Client: The target is the excinuclease ATPase subunit from Acinetobacter, or possibly one domain of it.

Target sequence: MLFKNICAAAVLTLSGMAAGHAADTMHDFNFKEAVDRAVADGTLDGSVKFYLAGTKSGGKVIEKGLVTNKKTNGFAKSAESACDHVLRSALIQFQNTAKAKGANAVTNLVSFYKSNETRSTTTYRCAKGTAIAGVALKGDIVKF

Starting binder: DSIIEDFRILIDELAQRGNDDNDDMFEMIDIIDEFLRQNGASEEMIRKLLKIYDEYFGDDYDD

Co-folded model of the target and the binder:
């Protein structure tokens, strides 16, 4: 994208020496524990099941490779708390999309940081530095 | 304050660009966090800056 390159150069100049710090902001947290908490407190209604890549096969794929990107202002929160909040935002969107399409699962979930798939059977990836937390997931909408 | 005005200009530009694209969202997060790191000498300053962020973006959870 043309403006992406121009904006990145201008912003790097404006932000000073921003490059090279992204790795210090990356966190991996337990996915199943986060989903289970969200179901337990009613954030998710349990009608749609969520599976990281490699943990569930089969079903009819209704939509493949759906990407959900979410962010929140997590200033003064721990990384775990801010990331849990933004993960819930992404899962709600997946749940609503799956339900609207007559589906009951999201499978092959991977973290999708800057268009790079990170496959884990146990964790999701969250970017959080000073304040802003971001989660992106890519997954398939599936009916079993 | 010139830091506050600089941040408002930055946030306005980032909002005009959009953040629905995966790469754009994470680039925006990196840019904002670095600005806060370089210019947020105090918790009070960071809170003032993030008030501007919240005016433009809110919380995606509420979407």
């Amino acid at each position: 994208m043309l403006f992406k390159n121009i904006c990145a150069a201008a912003v790097l100049t404006l932000s000073g020496m921003a490059a090279g710090h992204a790795a210090d902001t990356m966190h991996d947290f337990n996915f199943k524990e986060a989903v289970d908490r969200a179901v337990a407190d009613g954030t998710l209604d349990g009608s749609v099941k969520f599976y990281l890549a490699g943990t569930k096969s089969g079903g009819k794929v209704i939509e493949k490779g759906l990407v959900t990107n979410k962010k929140t202002n997590g200033f003064a929160k721990s990384a775990e708390s801010a990331c849990d909040h933004v993960l819930r935002s992404a899962l709600i969107q997946f749940q609503n999309t799956a339900k609207a399409k007559g589906a009951n699962a999201v499978t092959n979930l991977v973290s999708f940081y800057k268009s790079n798939e990170t496959r884990s059977t146990t964790t999701y990836r969250c970017a959080k530095g000073t304040a802003i937390a971001g989660v992106a997931l890519k997954g398939d909408i599936v009916k079993f | 304050d010139s830091i506050i005005e600089d941040f408002r200009i930055l946030i306005d530009e980032l909002a005009q660009r959009g953040n629905d694209d995966n790469d754009d969202m994470f680039e925006m997060i990196d840019i904002i966090d670095e600005f806060l790191r370089q210019n947020g000498a105090s918790e009070e300053m960071i809170r003032k800056l993030l008030k501007i962020y919240d005016e433009y973006f809110g919380d995606d959870y509420d979407d």

Consultant: Every structure and outcome here is computed, and none rests on measurement.

Client: In the first round, is the binder's Asp23Arg variant a weaker or stronger partner for the target?

Consultant: Apparently neither, by prediction. On helix 2, Asp23 hydrogen-bonds to target Ser115 and rests against Lys114, while arginine only grazes them. Binder Asn22 gains a bond to Ser115, perhaps compensating. The starting design remains the incumbent.

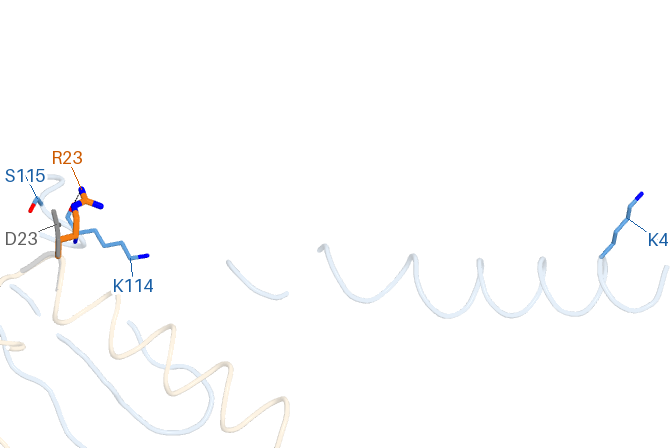
Asp23Arg near target Lys114 and Ser115, with the old side chain gray, the new one orange and target residues blue. These views use one predicted model apiece and draw its polar contacts as dashes; some don't hold up in repeat predictions, and the text doesn't count them.

Client: Say whether Leu50Met raises binding.

Consultant: It does in the model, and is carried forward. This helix 3 position keeps target Asn73 and Ala131 but trades Phe75 for Ile132, which binder Ile32 now also meets. Flexible methionine may fit that largely nonpolar patch better.

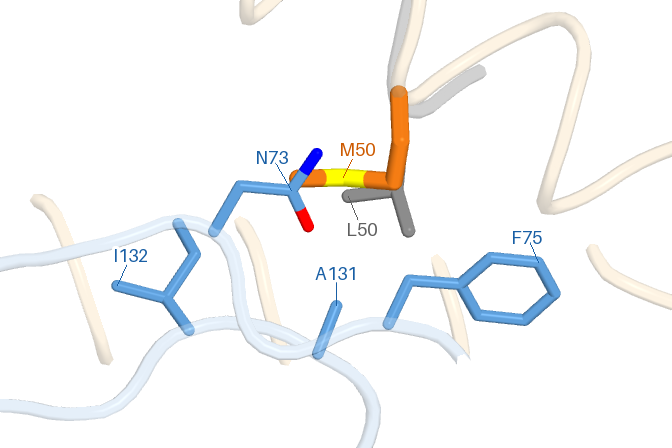
Leu50Met with target Asn73, Phe75, Ala131 and Ile132.

Client: What verdict would you give Ile9Phe?

Consultant: Neutral; predicted binding is flat. Neither side chain at this helix 1 position has a lasting contact with the target, and the incumbent stays.

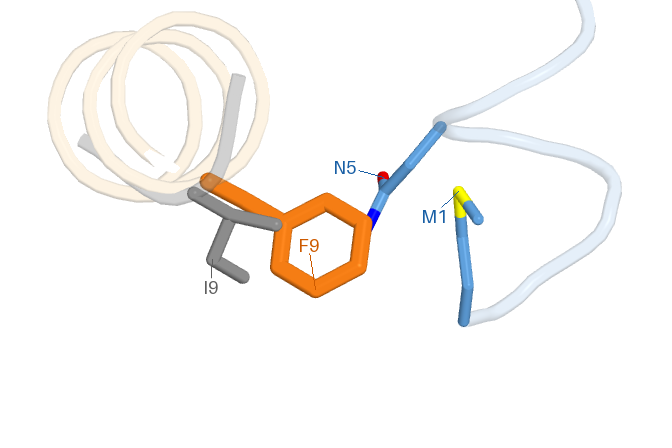
Ile9Phe with target Met1 and Asn5.

Client: Summarise the consequence of Asn22Pro with Met28Glu.

Consultant: Reduced binding is predicted, so both are dropped. Asn22 hydrogen-bonds to target Asn69 and the backbone of Phe112, Lys114 and Ser115; proline instead nestles against Val67, Asn69, Phe112 and Ala136. Met28 lies along target Lys71, which glutamate hardly reaches despite its opposite charge. Either mutation could be responsible.

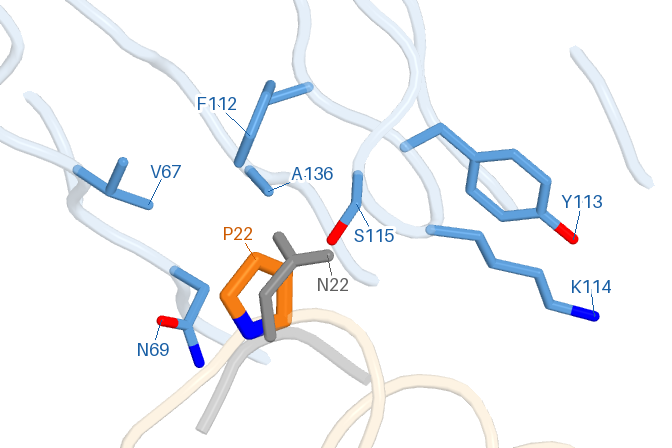
Asn22Pro with target Val67, Asn69, Phe112, Lys114, Ser115 and Ala136.

Client: What does Asp23Gln do to affinity?

Consultant: It leaves predicted affinity alone. Aspartate's hydrogen bond to target Ser115 gives way to one with the Lys114 backbone, apparently an even exchange. The incumbent holds.

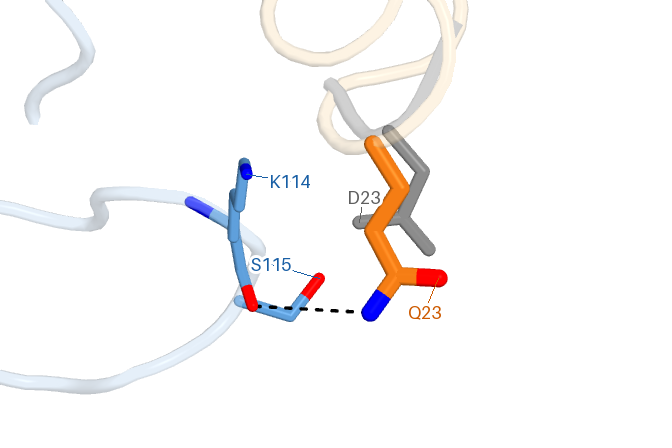
Asp23Gln with target Lys114 and Ser115.

Client: Is the variant with Asp21Asn and Leu36Phe a weaker or stronger partner?

Consultant: Neither, the model suggests, and they aren't kept. Binder loop residue 21 only brushes target Asn69 in either form. On helix 2, phenylalanine leans on target Thr130 as leucine does, finding no new partner.

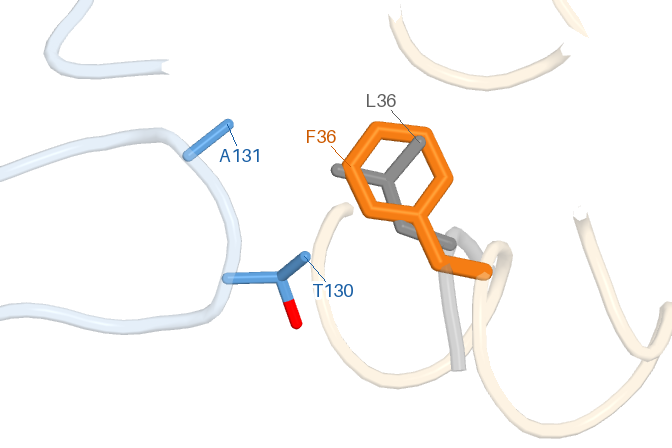
Leu36Phe with target Thr130 and Ala131.

Client: Say whether Asn22Pro with Asp23Gln raises binding.

Consultant: It does, as computed, and the pair joins the incumbent. Proline gives up asparagine's hydrogen bonds but fits against target Val67, Asn69, Phe112, Lys114 and Ala136. Gln23 rests on Lys114, without aspartate's bond to Ser115. Since Asp23Gln alone is neutral, proline seems necessary, perhaps by steadying the start of helix 2. Its earlier setback may therefore reflect Met28Glu or the absence of Gln23.

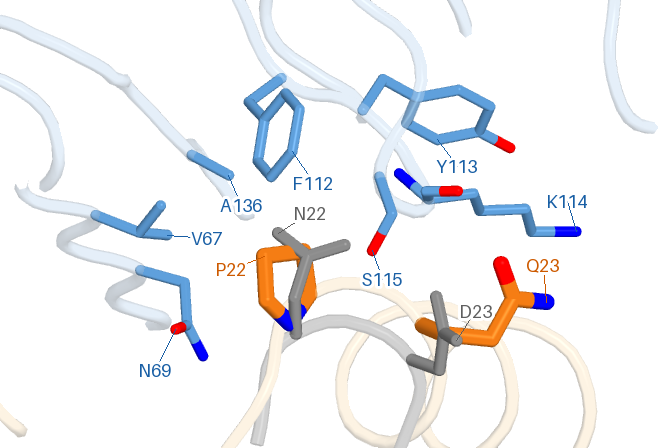
Asn22Pro and Asp23Gln with target Val67, Asn69, Phe112, Lys114, Ser115 and Ala136.

Client: Your verdict on Gln38Leu?

Consultant: Unfavourable; predicted binding goes down, and Gln38 stays. Neither side chain at this helix 2 position holds the target. Binder Arg37 loses target His21, and binder Tyr61 its backbone bond to target Ser89, but the link to the mutation is unclear.

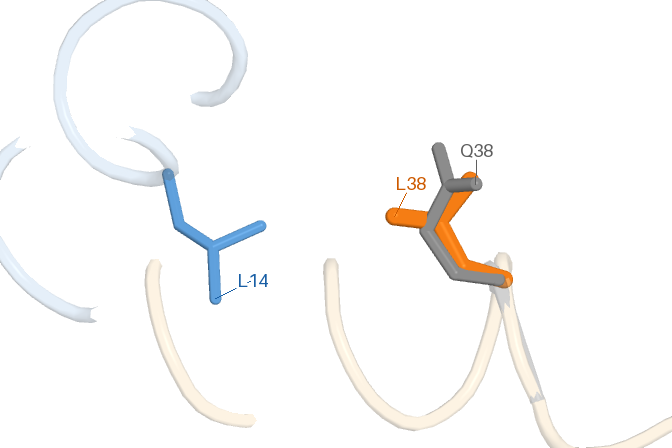
Gln38Leu near target Leu14, with the old binder superimposed on the new pose.

Client: Summarise the consequence of Asp30Glu.

Consultant: Reduced binding, by prediction, so Asp30 remains. Glutamate keeps this helix 2 position's salt bridge to target Lys114, adds a hydrogen bond to Tyr113 and reaches Leu14. However, binder Asp60 and Tyr61 lose backbone bonds to target Ser89. The longer side chain may disturb the wider fit.

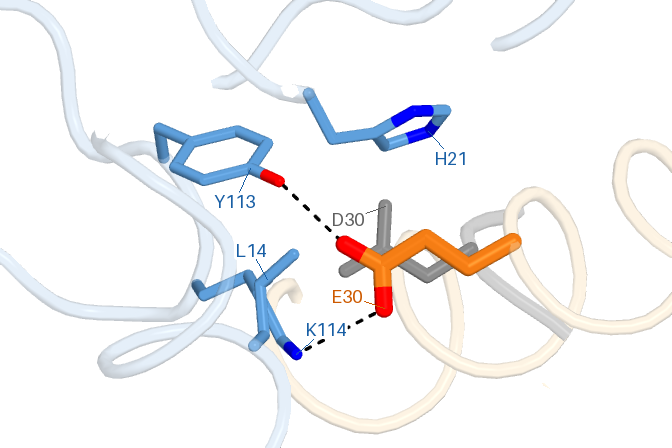
Asp30Glu with target Leu14, His21, Tyr113 and Lys114.

Client: What do Ile9Phe and Gly18Ile together do to affinity?

Consultant: They raise predicted affinity, and both are carried forward. Neither helix 1 position steadily touches the target, before or after. Yet binder Gln23 gains hydrogen bonds to target Asn69 and the Phe112 backbone, while Pro22 makes less contact. Ile9Phe alone is neutral in an earlier round, hinting that replacing flexible glycine helps shape the binder, but Gly18Ile isn't tested alone.

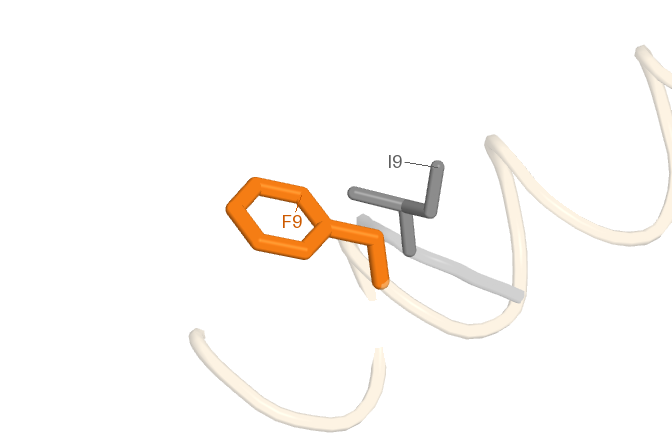
Ile9Phe, with no target residue near enough to draw.

Client: Is the variant with Met25Gly and Tyr61Ser a weaker or stronger partner?

Consultant: Much weaker, it appears from the model, and it is discarded. Met25, on helix 2, covers target Asn69, Lys70, Lys71 and Gly134; glycine scarcely meets Lys71. Tyr61, in the binder's tail, lies against target Thr43, His85, Arg88, Ser89 and Ile92; serine merely skims Ser89. The binder shifts, plausibly from losing so much packing, though the blame can't be divided.

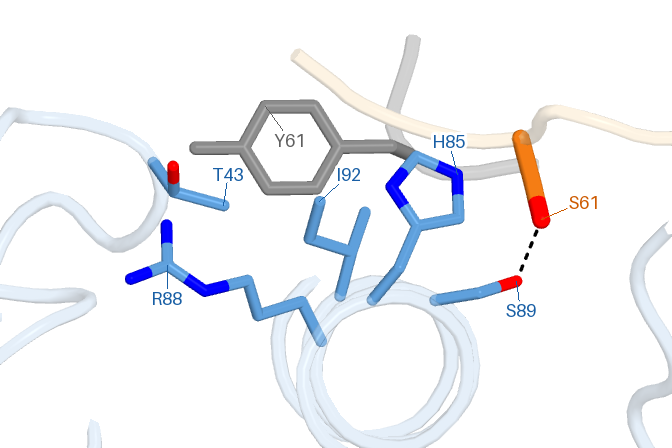
Tyr61Ser with target Thr43, His85, Arg88, Ser89 and Ile92.

Client: Say whether Glu43Asn raises binding.

Consultant: It doesn't; it lowers predicted binding, and the incumbent stands. Both side chains rest on target Phe75, so that contact explains little. Binder Gln23 loses its bonds to target Asn69 and Phe112. Asparagine may simply suit the start of helix 3 less well.

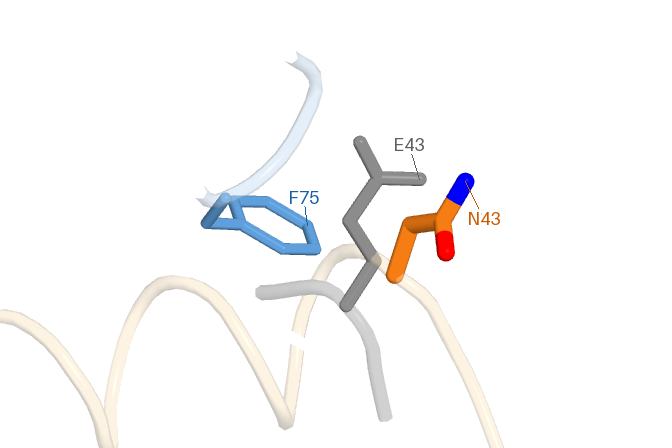
Glu43Asn with target Phe75.

Client: What verdict does Ile29Met get?

Consultant: Unfavourable; modelled binding goes down, so Ile29 stays. From helix 2, isoleucine sits on target Ala127 and Ile132. Methionine keeps both and adds Ala133 and Gly134, but the binder moves and its Gln23 lets go of target Asn69 and Phe112. The longer chain may be too much for this spot.

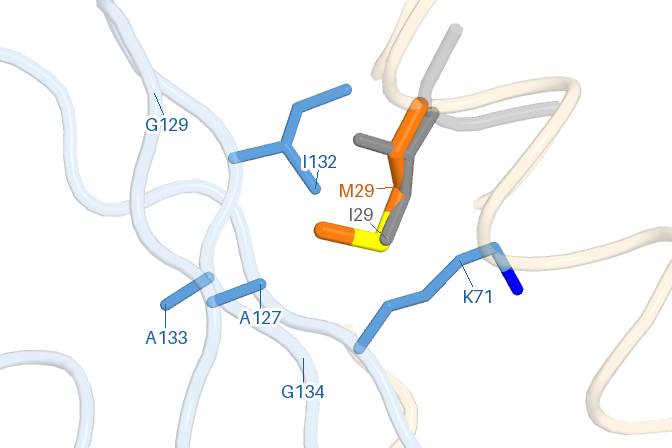
Ile29Met with target Ala127, Ile132, Ala133 and Gly134.

Client: Summarise the consequence of Phe26Ile with Glu43Leu.

Consultant: Sharply reduced binding is predicted, and neither is kept. Phe26, on helix 2, spans target Tyr113, Lys114, Ala127, Gly134 and Ala136; isoleucine retains only Tyr113, and binder Asp30 loses its salt bridge to target Lys114. Leu43 meets target Phe75 as glutamate does. The missing ring is the likelier cause, though it isn't isolated.

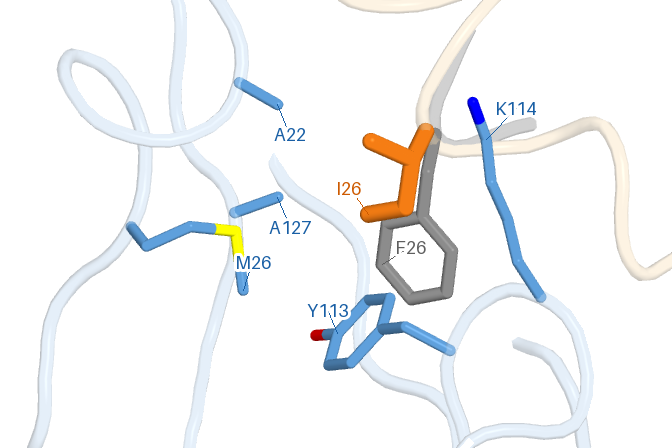
Phe26Ile near target Tyr113, Lys114 and Ala127, with the old binder superimposed on the new pose.

Client: What do Ile29Leu and Arg37Ala do to affinity?

Consultant: They cut predicted affinity severely and are dropped. Leucine keeps target Ile132 but swaps Ala127 for Lys71, and the binder is displaced, again losing Gln23's bonds to target Asn69 and Phe112. Binder residue 37 has no stable target contact here in either form. Isoleucine's branching may matter, but losing arginine could contribute.

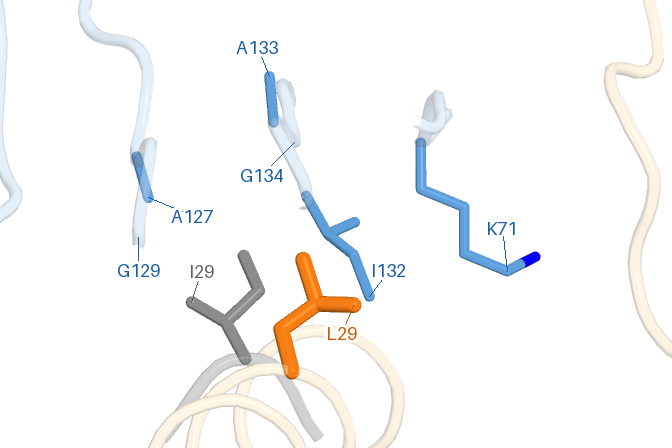
Ile29Leu with target Lys71, Ala127 and Ile132.

Client: Is the Glu43Pro variant a weaker or stronger partner?

Consultant: Apparently neither, as modelled, so the incumbent stays. Proline hardly reaches target Phe75, suggesting that glutamate's contact there is dispensable. Proline is often tolerated in a helix's first turn, which might explain why it fares better than asparagine.

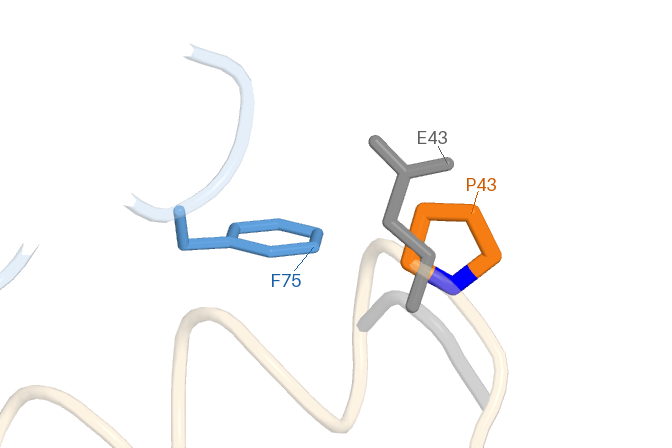
Glu43Pro with target Phe75.

Client: Say whether Gln23Leu with Asp63Tyr raises binding.

Consultant: It doesn't; predicted binding falls steeply, and both are dropped. Gln23 hydrogen-bonds to target Asn69 and the backbone of Phe112, Lys114 and Ser115, which leucine's side chain cannot do. At the binder's tip, Asp63 has a salt bridge to target Lys70, while tyrosine settles on Ile92. The binder shifts, and either polar loss could be the reason.

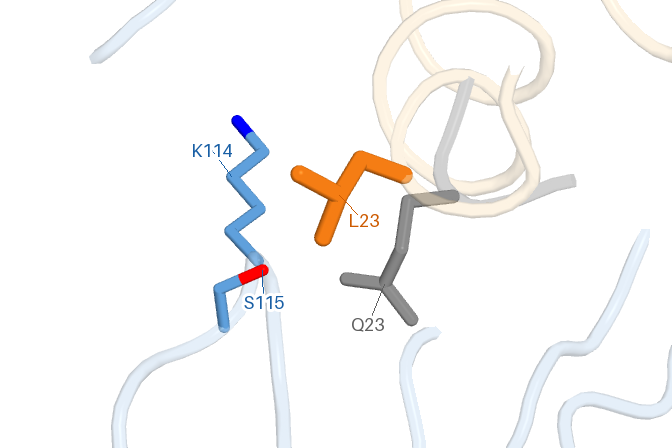
Gln23Leu near target Lys114 and Ser115, with the old binder superimposed on the new pose.

Client: Which design is best overall?

Consultant: The one carrying Ile9Phe, Gly18Ile, Asn22Pro, Asp23Gln and Leu50Met. It is predicted to bind far better than the start, with a confidently modelled interface.

Its sequence is: DSIIEDFRFLIDELAQRINDDPQDMFEMIDIIDEFLRQNGASEEMIRKLMKIYDEYFGDDYDD

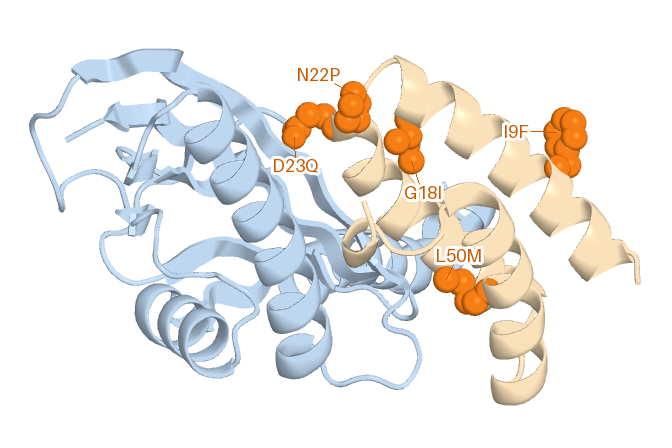
The final complex, with the target pale blue, the binder pale orange and side chains that differ from the start as orange spheres.

Client: What does this target want from a binder?

Consultant: The predictions favour a nonpolar centre on the target's strands, with polar contacts around it. On binder helix 2, that means long Met25 along target Asn69 to Lys71, aromatic Phe26 by target Tyr113 and Ala127, and branched Ile29 on target Ile132. Flexible Met50 meets the same patch from helix 3.

At the edge, they favour binder Pro22 paired with Gln23, whose amide bonds to target Asn69 and nearby backbone, and short, acidic Asp30 facing target Lys114. The binder's tail offers Asp60 and Asp63 to target Lys71 and Lys70, and aromatic Tyr61 to the target helix around Ser89. Binder Phe9 and Ile18 seem to help indirectly, as a pair.

They disfavour lengthening binder residues 29 or 30, even for extra contacts, and placing leucine at 38 or asparagine at 43. They also argue against shrinking Met25, Phe26 or Tyr61, or making Gln23 or Asp63 hydrophobic, although those warnings all come from paired mutations.